# Nanobody variants against a Streptomyces TnsA-like endonuclease subunit

The target was the TnsA-like heteromeric transposase endonuclease subunit from Streptomyces.

Target sequence: MDDLAVASTGFTAYSQQLDLGEQWPARWTTTWKVGRTSVVHAVRDLAEVDVSQCTPVRRFTWRTDQYHRPGLEYLVTTDRHHGFESFEEERLLLVTDFAAGLVEALSQPFRLRLRAGGRRVEHTPDYLLLTDSGPYLVDVRPADRIRSADALKFAATAEVALAAGWNYSVVTGWRRYALGTVDALSAERRDLPDVLGTQGQLIEAVAHEPMPFGDLVGQCRYPAIARAHASHLMWHRYMGVDLSGPYGDWSLVRLAERGRRWGRER

Starting nanobody, numbered sequentially along the chain: QLQLVESGGGLVQAGGSLRLSCTASGSVYTMGWFRQGPGKEREFVASIIWNVGSTYYADSVKGRFTISRDNAKNTLYLQMNSLKSEDTAVYYCAAEALDSEGEFFDHWGKGTRVTVSS

Computed backbone of the complex, before any changes:
């Protein structure tokens, strides 16, 4: 995730405007949706929340004539559809499905409420991602759209994450080329029948040494079929390509760690 | 629609005690008490965040008043001790509904009158 995304850090200075005095984790609350019921937990009790039972706390605004906002994105990792309200959120979901270690994604996980300087501060983070390296709380916002009021909300959300032992990021964009490559590979992320044994041939070919994508697929009897299988193998991390450069026929494809186990599972 | 019904007001001698009650008809995020004395603006008295139990008090009542709730009865209480003539007011129960969109106390009871005689 962090090697694919660009994150904001400017909001951290706004923590000075928060009342982080003794007992603040008992005063700040999170409201979660469990079925049709809203459940309130103080920040200090976040370890007690069973995220797998939670659903998004806020309804997405759905319109039949609004073809690009909001929407649903299928994630292969979770085998479910997840809601988004912007292109930026849709892109986050796609990148998250590509990233290794995702266990669960919850859109709109909770409504944070607190007081700062006598004023109500509220925020609903965009996503809570459960990963094998721990929970990640994520907000997605283009950098030029972060106002001071937003920065205060992000600072408060970061304190909640710190208290919970969660990671937190405000994603403002993507590393150059990374999103384009992930998007290109995503076309073949679903199950792909391999009646010709093409995937094993591709793994064997690249196991000797890295080779250009065009050469790898071109040496197969059916190059168009090989392109689909190579994209599938790269999506699923059996093979890899450098995400810091443009993706194309000259991209070097190399065996990934998962690909080194290919023969042992067969 | 969330409804709030107060009870427990009345006449009491200075130094005495009184307990106010307020029953809510639905789910709340926070509930509290406000009061309006003769010729004065309405003022905050005390509040509680319902499910977590955190309480807040106006300086003028700290140490004398105790706010509490009974989750099973969906009822808010205000125990008022060491009452002073300055506590004479109409006491209003107020609530923020659980699914409120950012408004503080957006539901109000009709009030219950408390008179403290010296």
């Amino acid at each position: 995730m962090d090697d694919l995304a660009v994150a904001s850090t400017g909001f951290t200075a706004y923590s000075q405007q928060l009342d982080l005095g003794e007992q603040w984790p008992a005063r700040w609350t999170t409201t979660w949706k469990v079925g049709r019921t809203s459940v309130v937990h103080a920040v200090r009790d976040l370890a007690e929340v069973d995220v797998s039972q939670c659903t998004p706390v806020r309804r997405f605004t759905w319109r039949t004539d609004q073809y690009h906002r909001p929407g649903l994105e299928y994630l292969v990792t979770t085998d479910r559809h997840h809601g988004f309200e912007s292109f930026e959120e849709e892109r986050l979901l796609l990148v998250t499905d590509f990233a290794a270690g995702l266990v669960e994604a919850l859109s709109q996980p909770f409504r944070l409420r607190l007081r700062a300087g006598g004023r109500r501060v509220e925020h609903t983070p965009d996503y809570l991602l459960l990963t094998d390296s721990g929970p990640y709380l994520v907000d997605v916002r283009p950098a030029d759209r972060i106002r001071s009021a937003d920065a205060l909300k992000f600072a408060a959300t970061a304190e909640v994450a710190l208290a919970a032992g969660w990671n937190y990021s405000v994603v403002t964009g993507w590393r150059r080329y990374a999103l384009g490559t992930v998007d290109a590979l995503s076309a073949e992320r679903r199950d792909l029948p391999d009646v010709l044994g093409t995937q094993g041939q591709l793994i064997e070919a690249v196991a000797h040494e890295p080779m250009p994508f065009g050469d790898l697929v071109g040496q197969c009897r059916y190059p168009a079929i090989a392109r689909a299988h190579a994209s599938h193998l790269m999506w699923h991390r059996y093979m890899g390509v450098d995400l810091s450069g443009p993706y194309g026929d000259w991209s070097l494809v190399r065996l990934a760690e998962r690909g080194r186990r290919w023969g042992r599972e067969r | 629609q969330l409804q709030l019904v107060e009870s427990g007001g009345g006449l009491v001698q200075a130094g005495g005690s009184l307990r106010l009650s307020c029953t809510a008809s639905g789910s709340v995020y926070t509930m509290g008490w406000f009061r309006q004395g003769p010729g004065k603006e309405r003022e905050f008295v005390a509040s509680i965040i319902w499910n977590v139990g955190s309480t807040y008090y106006a300086d003028s009542v700290k140490g004398r008043f105790t706010i509490s709730r009974d989750n099973a009865k969906n009822t808010l209480y205000l125990q008022m001790n060491s009452l002073k003539s300055e506590d004479t007011a109409v006491y209003y129960c107020a609530a923020e509904a659980l699914d409120s969109e950012g408004e503080f106390f957006d539901h109000w009871g009709k009030g219950t009158r408390v008179t403290v005689s010296s």

All structures and outcomes here came from computational prediction, not from measurement.

## 1. Asn51Gln

The takeaway for Asn51Gln was that predicted binding improved. The binder's Asn51 had rested against target Val40. Gln51 kept that contact and added hydrogen bonds to the backbone of target Ser38 and Val40, probably because its extra methylene brought the amide within reach of the strand. Elsewhere, binder Glu96 gained a salt bridge to target Arg111, while binder Val52 left target Thr29. This candidate became the parent.

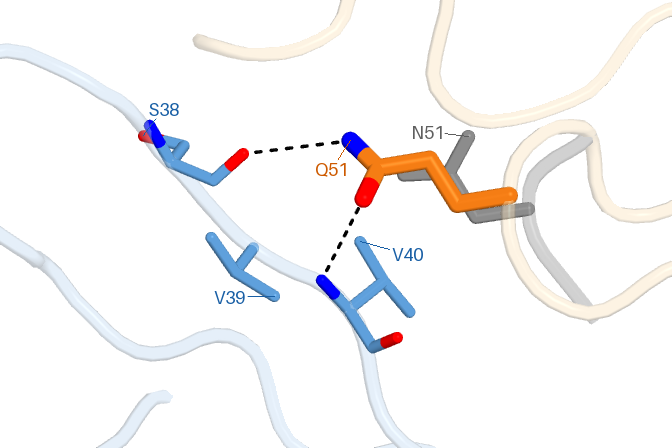
Asn51Gln beside target Ser38, Val39 and Val40, with the old side chain gray, the new one orange and target residues blue. Throughout, dashed lines are the polar contacts of just the one model drawn; the description keeps to bonds found in a majority of the models.

## 2. Leu98Gln and Gly102Asn

With Leu98Gln and Gly102Asn, predicted affinity was far lower than the parent's. Binder Leu98 had packed against target Ser38, and binder Gly102 had grazed target Arg111, Arg120 and Glu122. The candidate could not be placed reliably on the target. Either a polar group at 98 or added bulk at 102 could have been responsible, and neither was kept.

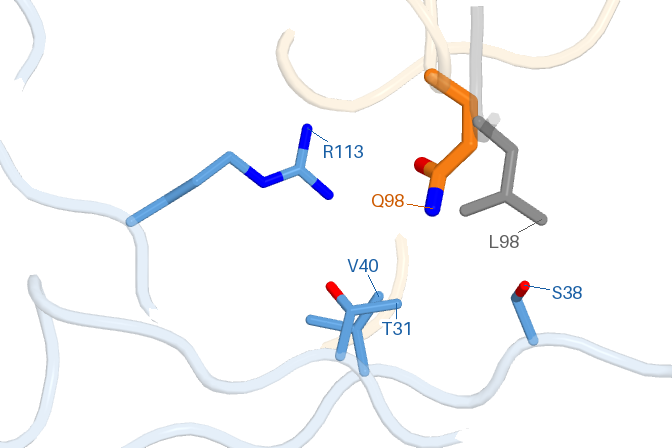
Leu98Gln with target Thr31, Ser38, Val40 and Arg113.

## 3. Tyr56Asp

Tyr56Asp was probably a neutral change, according to the prediction. Binder Tyr56 had leaned on target Arg27, whereas Asp56 made no lasting contact despite its complementary charge. The ring's contribution therefore seemed dispensable, but the parent was retained.

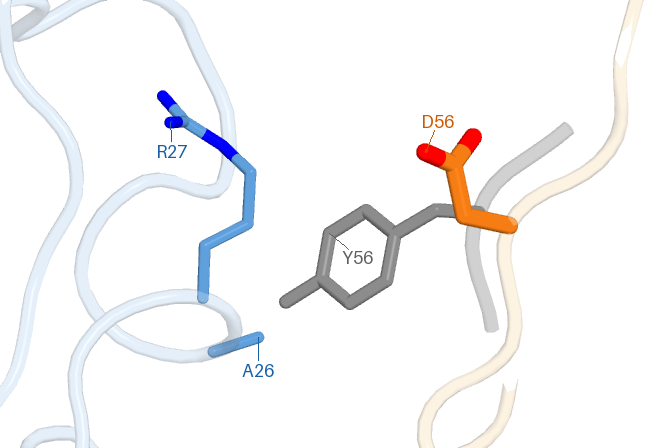
Tyr56Asp near target Ala26 and Arg27.

## 4. Tyr29Asp, Gln51Asp and Glu103Asp

Assessed together, Tyr29Asp, Gln51Asp and Glu103Asp were predicted to underperform the parent by a wide margin. Binder Tyr29 had hydrogen-bonded to target Thr29 and packed against it, Val40 and Arg113. Binder Gln51 had engaged the target backbone, while binder Glu103 only brushed target Arg120. No dependable binding arrangement emerged. Short, charged side chains plausibly suited the surface around target Val40 poorly, though no mutation was isolated. All were dropped.

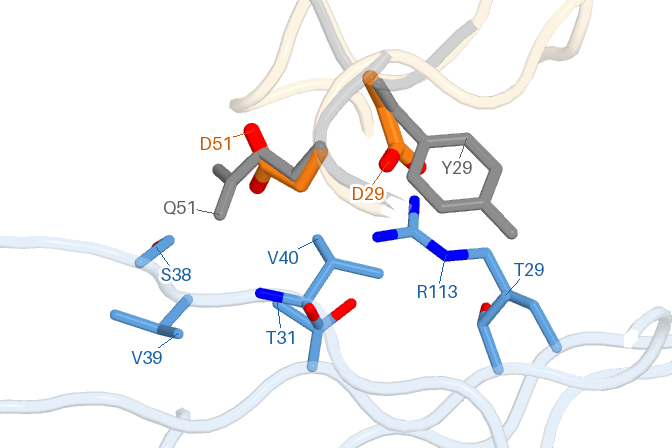
Tyr29Asp and Gln51Asp laid onto the parent's pose, with target Thr29, Ser38, Val40 and Arg113.

## 5. Tyr29Phe

For Tyr29Phe, the upshot was that modelled binding deteriorated. The binder's ring still lay against target Val40 and Arg113, but lost both its hydrogen bond and its packing with target Thr29. Since phenylalanine lacks only the hydroxyl, that group appeared to add something the ring could not supply. The parent kept Tyr29.

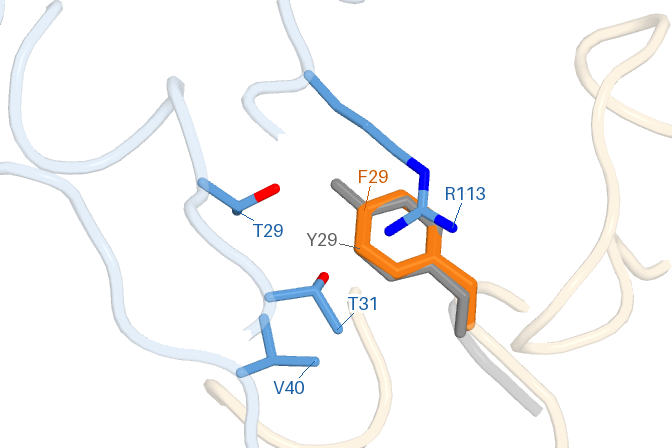
Tyr29Phe among target Thr29, Thr31, Val40 and Arg113.

## 6. Tyr29Phe, Leu98Ile and Phe104Arg

The variant carrying Tyr29Phe, Leu98Ile and Phe104Arg had lower computed affinity than the parent. Binder Phe29 packed against target Thr29 this time, but again lacked the hydrogen bond. Binder Ile98 touched target Ser38 as leucine had. At binder position 104, a ring resting on target Arg115 gave way to a nearby positive charge, which was probably unfavorable. Tyr29Phe had already been harmful alone, so the cost of the others remained uncertain. The parent stood.

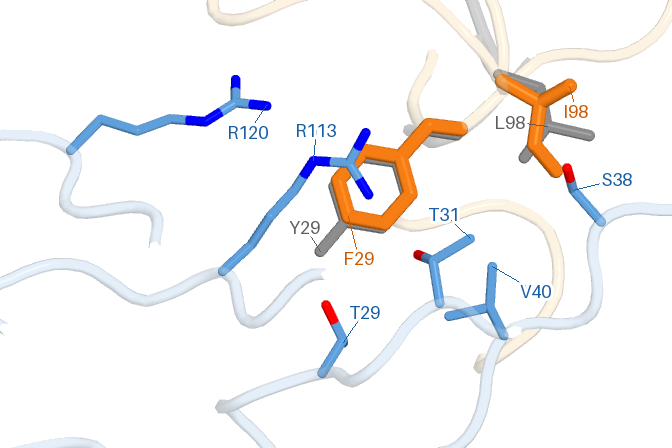
Tyr29Phe and Leu98Ile with target Thr29, Ser38, Val40 and Arg113.

## 7. Glu96Tyr and Gly102Gln

The prediction marked Glu96Tyr with Gly102Gln as probably a far worse binder. Binder Glu96 had formed salt bridges with target Arg111, Arg113 and Arg120, despite lying near target Glu122. Tyrosine offered only a hydrogen bond to Arg111 and packing on Arg120. Binder Gln102 found no stable partner, and binder Gln51 lost its hydrogen bonds to the target backbone. Removing the acid from the arginine cluster was the likeliest cause, although it was not tested alone. Both mutations were discarded.

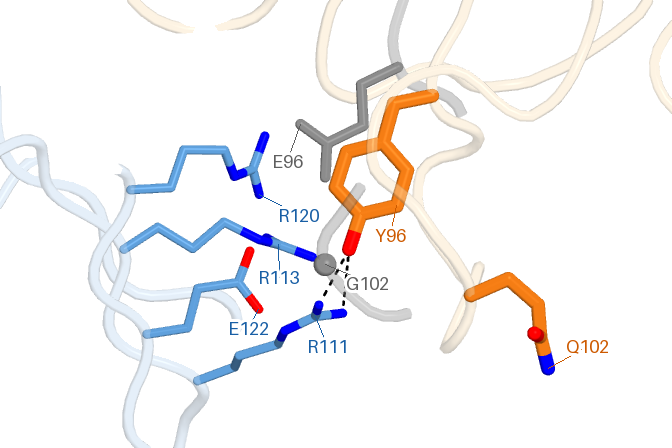
Glu96Tyr and Gly102Gln with target Arg111, Arg113, Arg120 and Glu122.

## 8. Val52Ile and Phe104Gln

On assessment, the candidate with Val52Ile and Phe104Gln was predicted to outperform the parent. Binder Val52 had contacted target Val40 and Ala42, and the larger isoleucine met Val40 and His41. Binder position 104 gave up its packing on target Arg115 and only skimmed target Arg120. A better hydrophobic fit at 52 was plausible, but this pair alone could not establish it. The candidate became the parent.

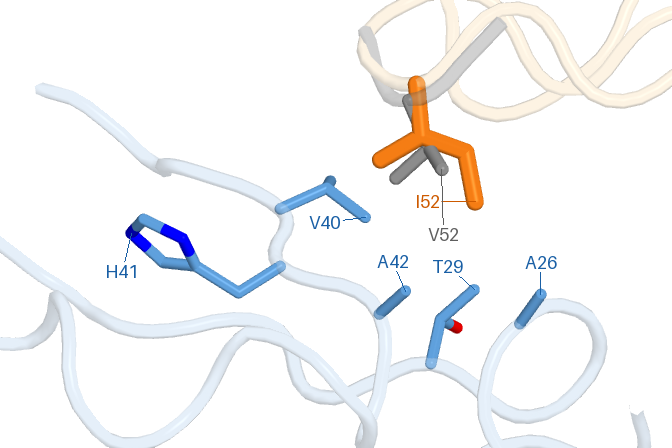
Val52Ile beside target Val40, His41 and Ala42.

## 9. Ile52Val

The result for Ile52Val was that predicted binding deteriorated. Valine touched the same target residues, Val40 and His41, but binder Gln51 lost packing against target Val39. Because binder Gln104 remained, this reversal isolated a benefit of isoleucine in that setting, perhaps from its extra carbon filling the contact more fully. Ile52 stayed in the parent.

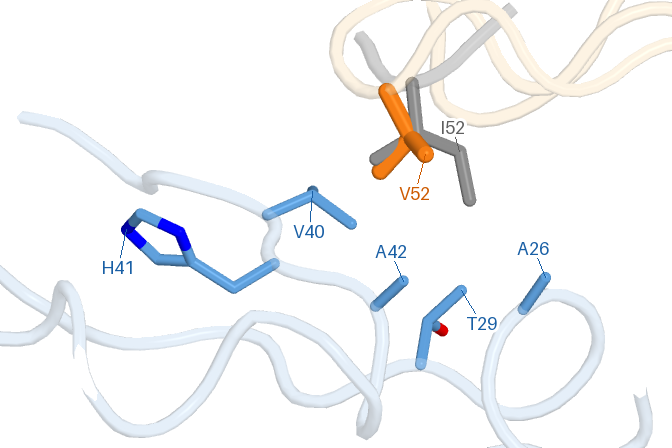
Ile52Val beside target Val40, His41 and Ala42.

## 10. Leu98Ser

Variant Leu98Ser had far lower expected affinity than the parent. Binder Leu98 had packed against target Ser38 and hydrogen-bonded through its backbone to target Arg113, whereas serine scarcely reached Ser38. The losses spread: binder Ile49 left target Thr29, and binder Gln51 lost its bond to target Ser38 and its packing on Val39. Leucine's nonpolar bulk may have braced the wider interface, and it was retained.

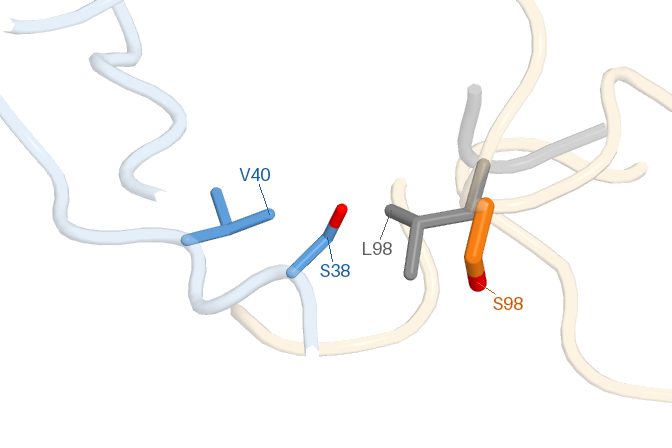
Leu98Ser with target Ser38 and Val40.

## 11. Tyr29Asp and Ser100Gly

Tyr29Asp with Ser100Gly was modelled as probably a much worse binder. In the parent, binder Tyr29 had contacted target Thr29, Val40 and Arg113, and the backbone of binder Ser100 had hydrogen-bonded to target Arg111. The candidate's placement was too uncertain to read new contacts. Glycine can still make a backbone bond, so losing the tyrosine seemed the stronger explanation, though added loop flexibility could have contributed. Neither mutation was carried forward.

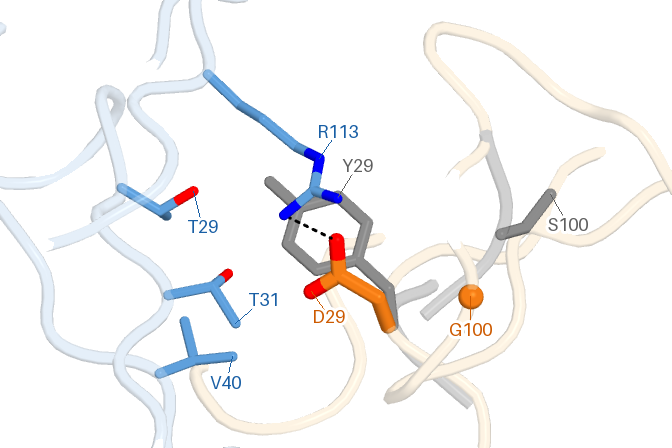
Tyr29Asp and Ser100Gly with target Thr29, Thr31, Val40 and Arg113.

## 12. Ile52Val, Ser54Tyr and Gln104Glu

Assessed as a set, Ile52Val, Ser54Tyr and Gln104Glu outperformed the parent in the prediction. Binder Tyr54 traded serine's hydrogen bond to the target Ala26 backbone for packing on Ala26 and Arg27 in the target helix. Binder Glu104 formed salt bridges with target Arg115 and Arg120 and packed on the latter, which glutamine had hardly reached. Binder Val52 shifted from target Val40 and His41 to Thr29 and Ala42.

Meanwhile, binder Gln51 lost its bond to target Ser38 and its packing on Val39, and binder Leu98 lost its bond to target Arg113. Since Ile52Val alone had been unfavorable, the new ring, the new charge or both presumably outweighed these losses. This candidate became the parent.

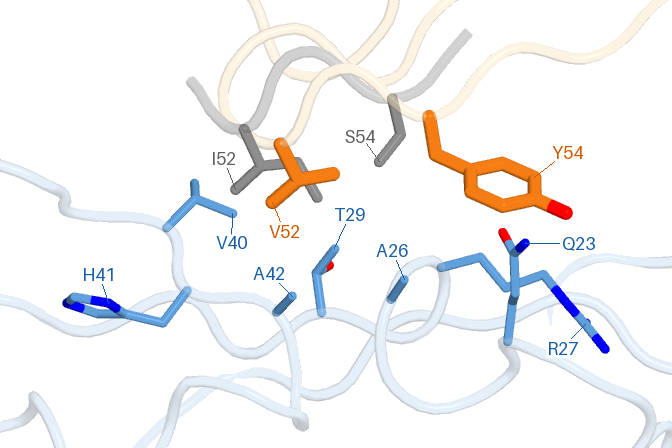
Ile52Val and Ser54Tyr with target Ala26, Arg27, Thr29, Val40, His41 and Ala42.

## 13. Ile49Thr and Tyr54Asp

The takeaway for Ile49Thr with Tyr54Asp was weaker predicted binding. Binder Ile49 had rested on target Arg27, but threonine held no consistent contact. Binder Asp54 still touched Arg27, without a salt bridge, and lost target Ala26. Binder Tyr29 and Val52 also slipped off target Val40 and Ala42, respectively. The helix seemed to prefer larger, less polar partners, although the mutations were not separated. The parent was kept.

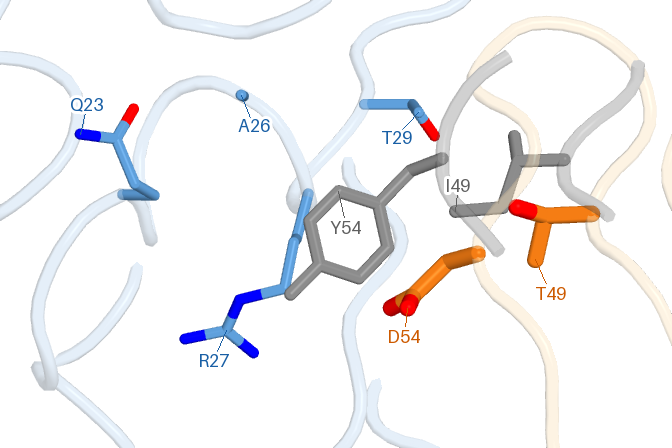
Tyr54Asp and Ile49Thr with target Gln23, Ala26, Arg27 and Thr29.

## 14. Glu103Gln

Variant Glu103Gln had a computed affinity similar to the parent's. Neither side chain engaged the target persistently, which probably explained why the charge mattered little. Binder Leu98 regained its backbone bond to target Arg113 without evident benefit, and the mutation was not adopted.

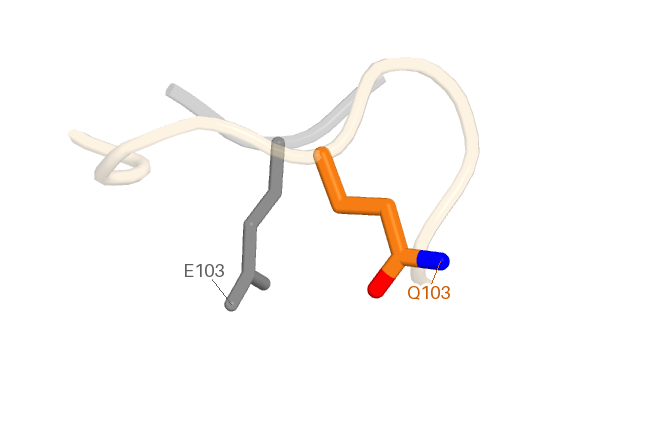
Glu103Gln, with no target residue close enough to be drawn.

## Final design and what the predictions favored

Candidate 12 was the best overall, with a confidently modelled interface and far better predicted binding than the start. Its net mutations were Asn51Gln, Ser54Tyr and Phe104Glu.

Final sequence: QLQLVESGGGLVQAGGSLRLSCTASGSVYTMGWFRQGPGKEREFVASIIWQVGYTYYADSVKGRFTISRDNAKNTLYLQMNSLKSEDTAVYYCAAEALDSEGEEFDHWGKGTRVTVSS

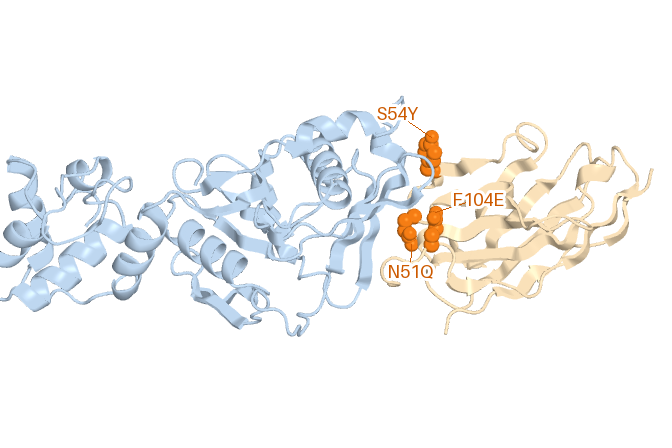
The final complex, with the target pale blue, the binder pale orange and side chains that differ from the start as orange spheres.

The predictions favored acidic side chains facing the target's arginine-rich strands: binder Glu96 against Arg111, Arg113 and Arg120, and binder Glu104 against Arg115 and Arg120. Both were only ever changed alongside other positions.

Single mutations gave firmer support around target Thr29, Ser38 and Val40. There the binder did best with a hydroxyl-bearing ring at 29, nonpolar leucine at 98 and glutamine at 51, although Gln51 retained only its Val40 packing in the final model. Binder Asp99 and the Ser100 backbone added hydrogen bonds to target Ser38 and Arg111, respectively. Binder Ile49 and Tyr54 covered the target helix, and position 52 suited a branched hydrophobic residue, with isoleucine ahead in the only isolated comparison.

The predictions argued against removing the hydroxyl at binder position 29 or shrinking 98 to serine. On the less certain evidence of combined mutations, they also disfavored aspartate at 29, loss of the acid at 96, a positive charge at 104, and small polar residues at 49 and 54 together.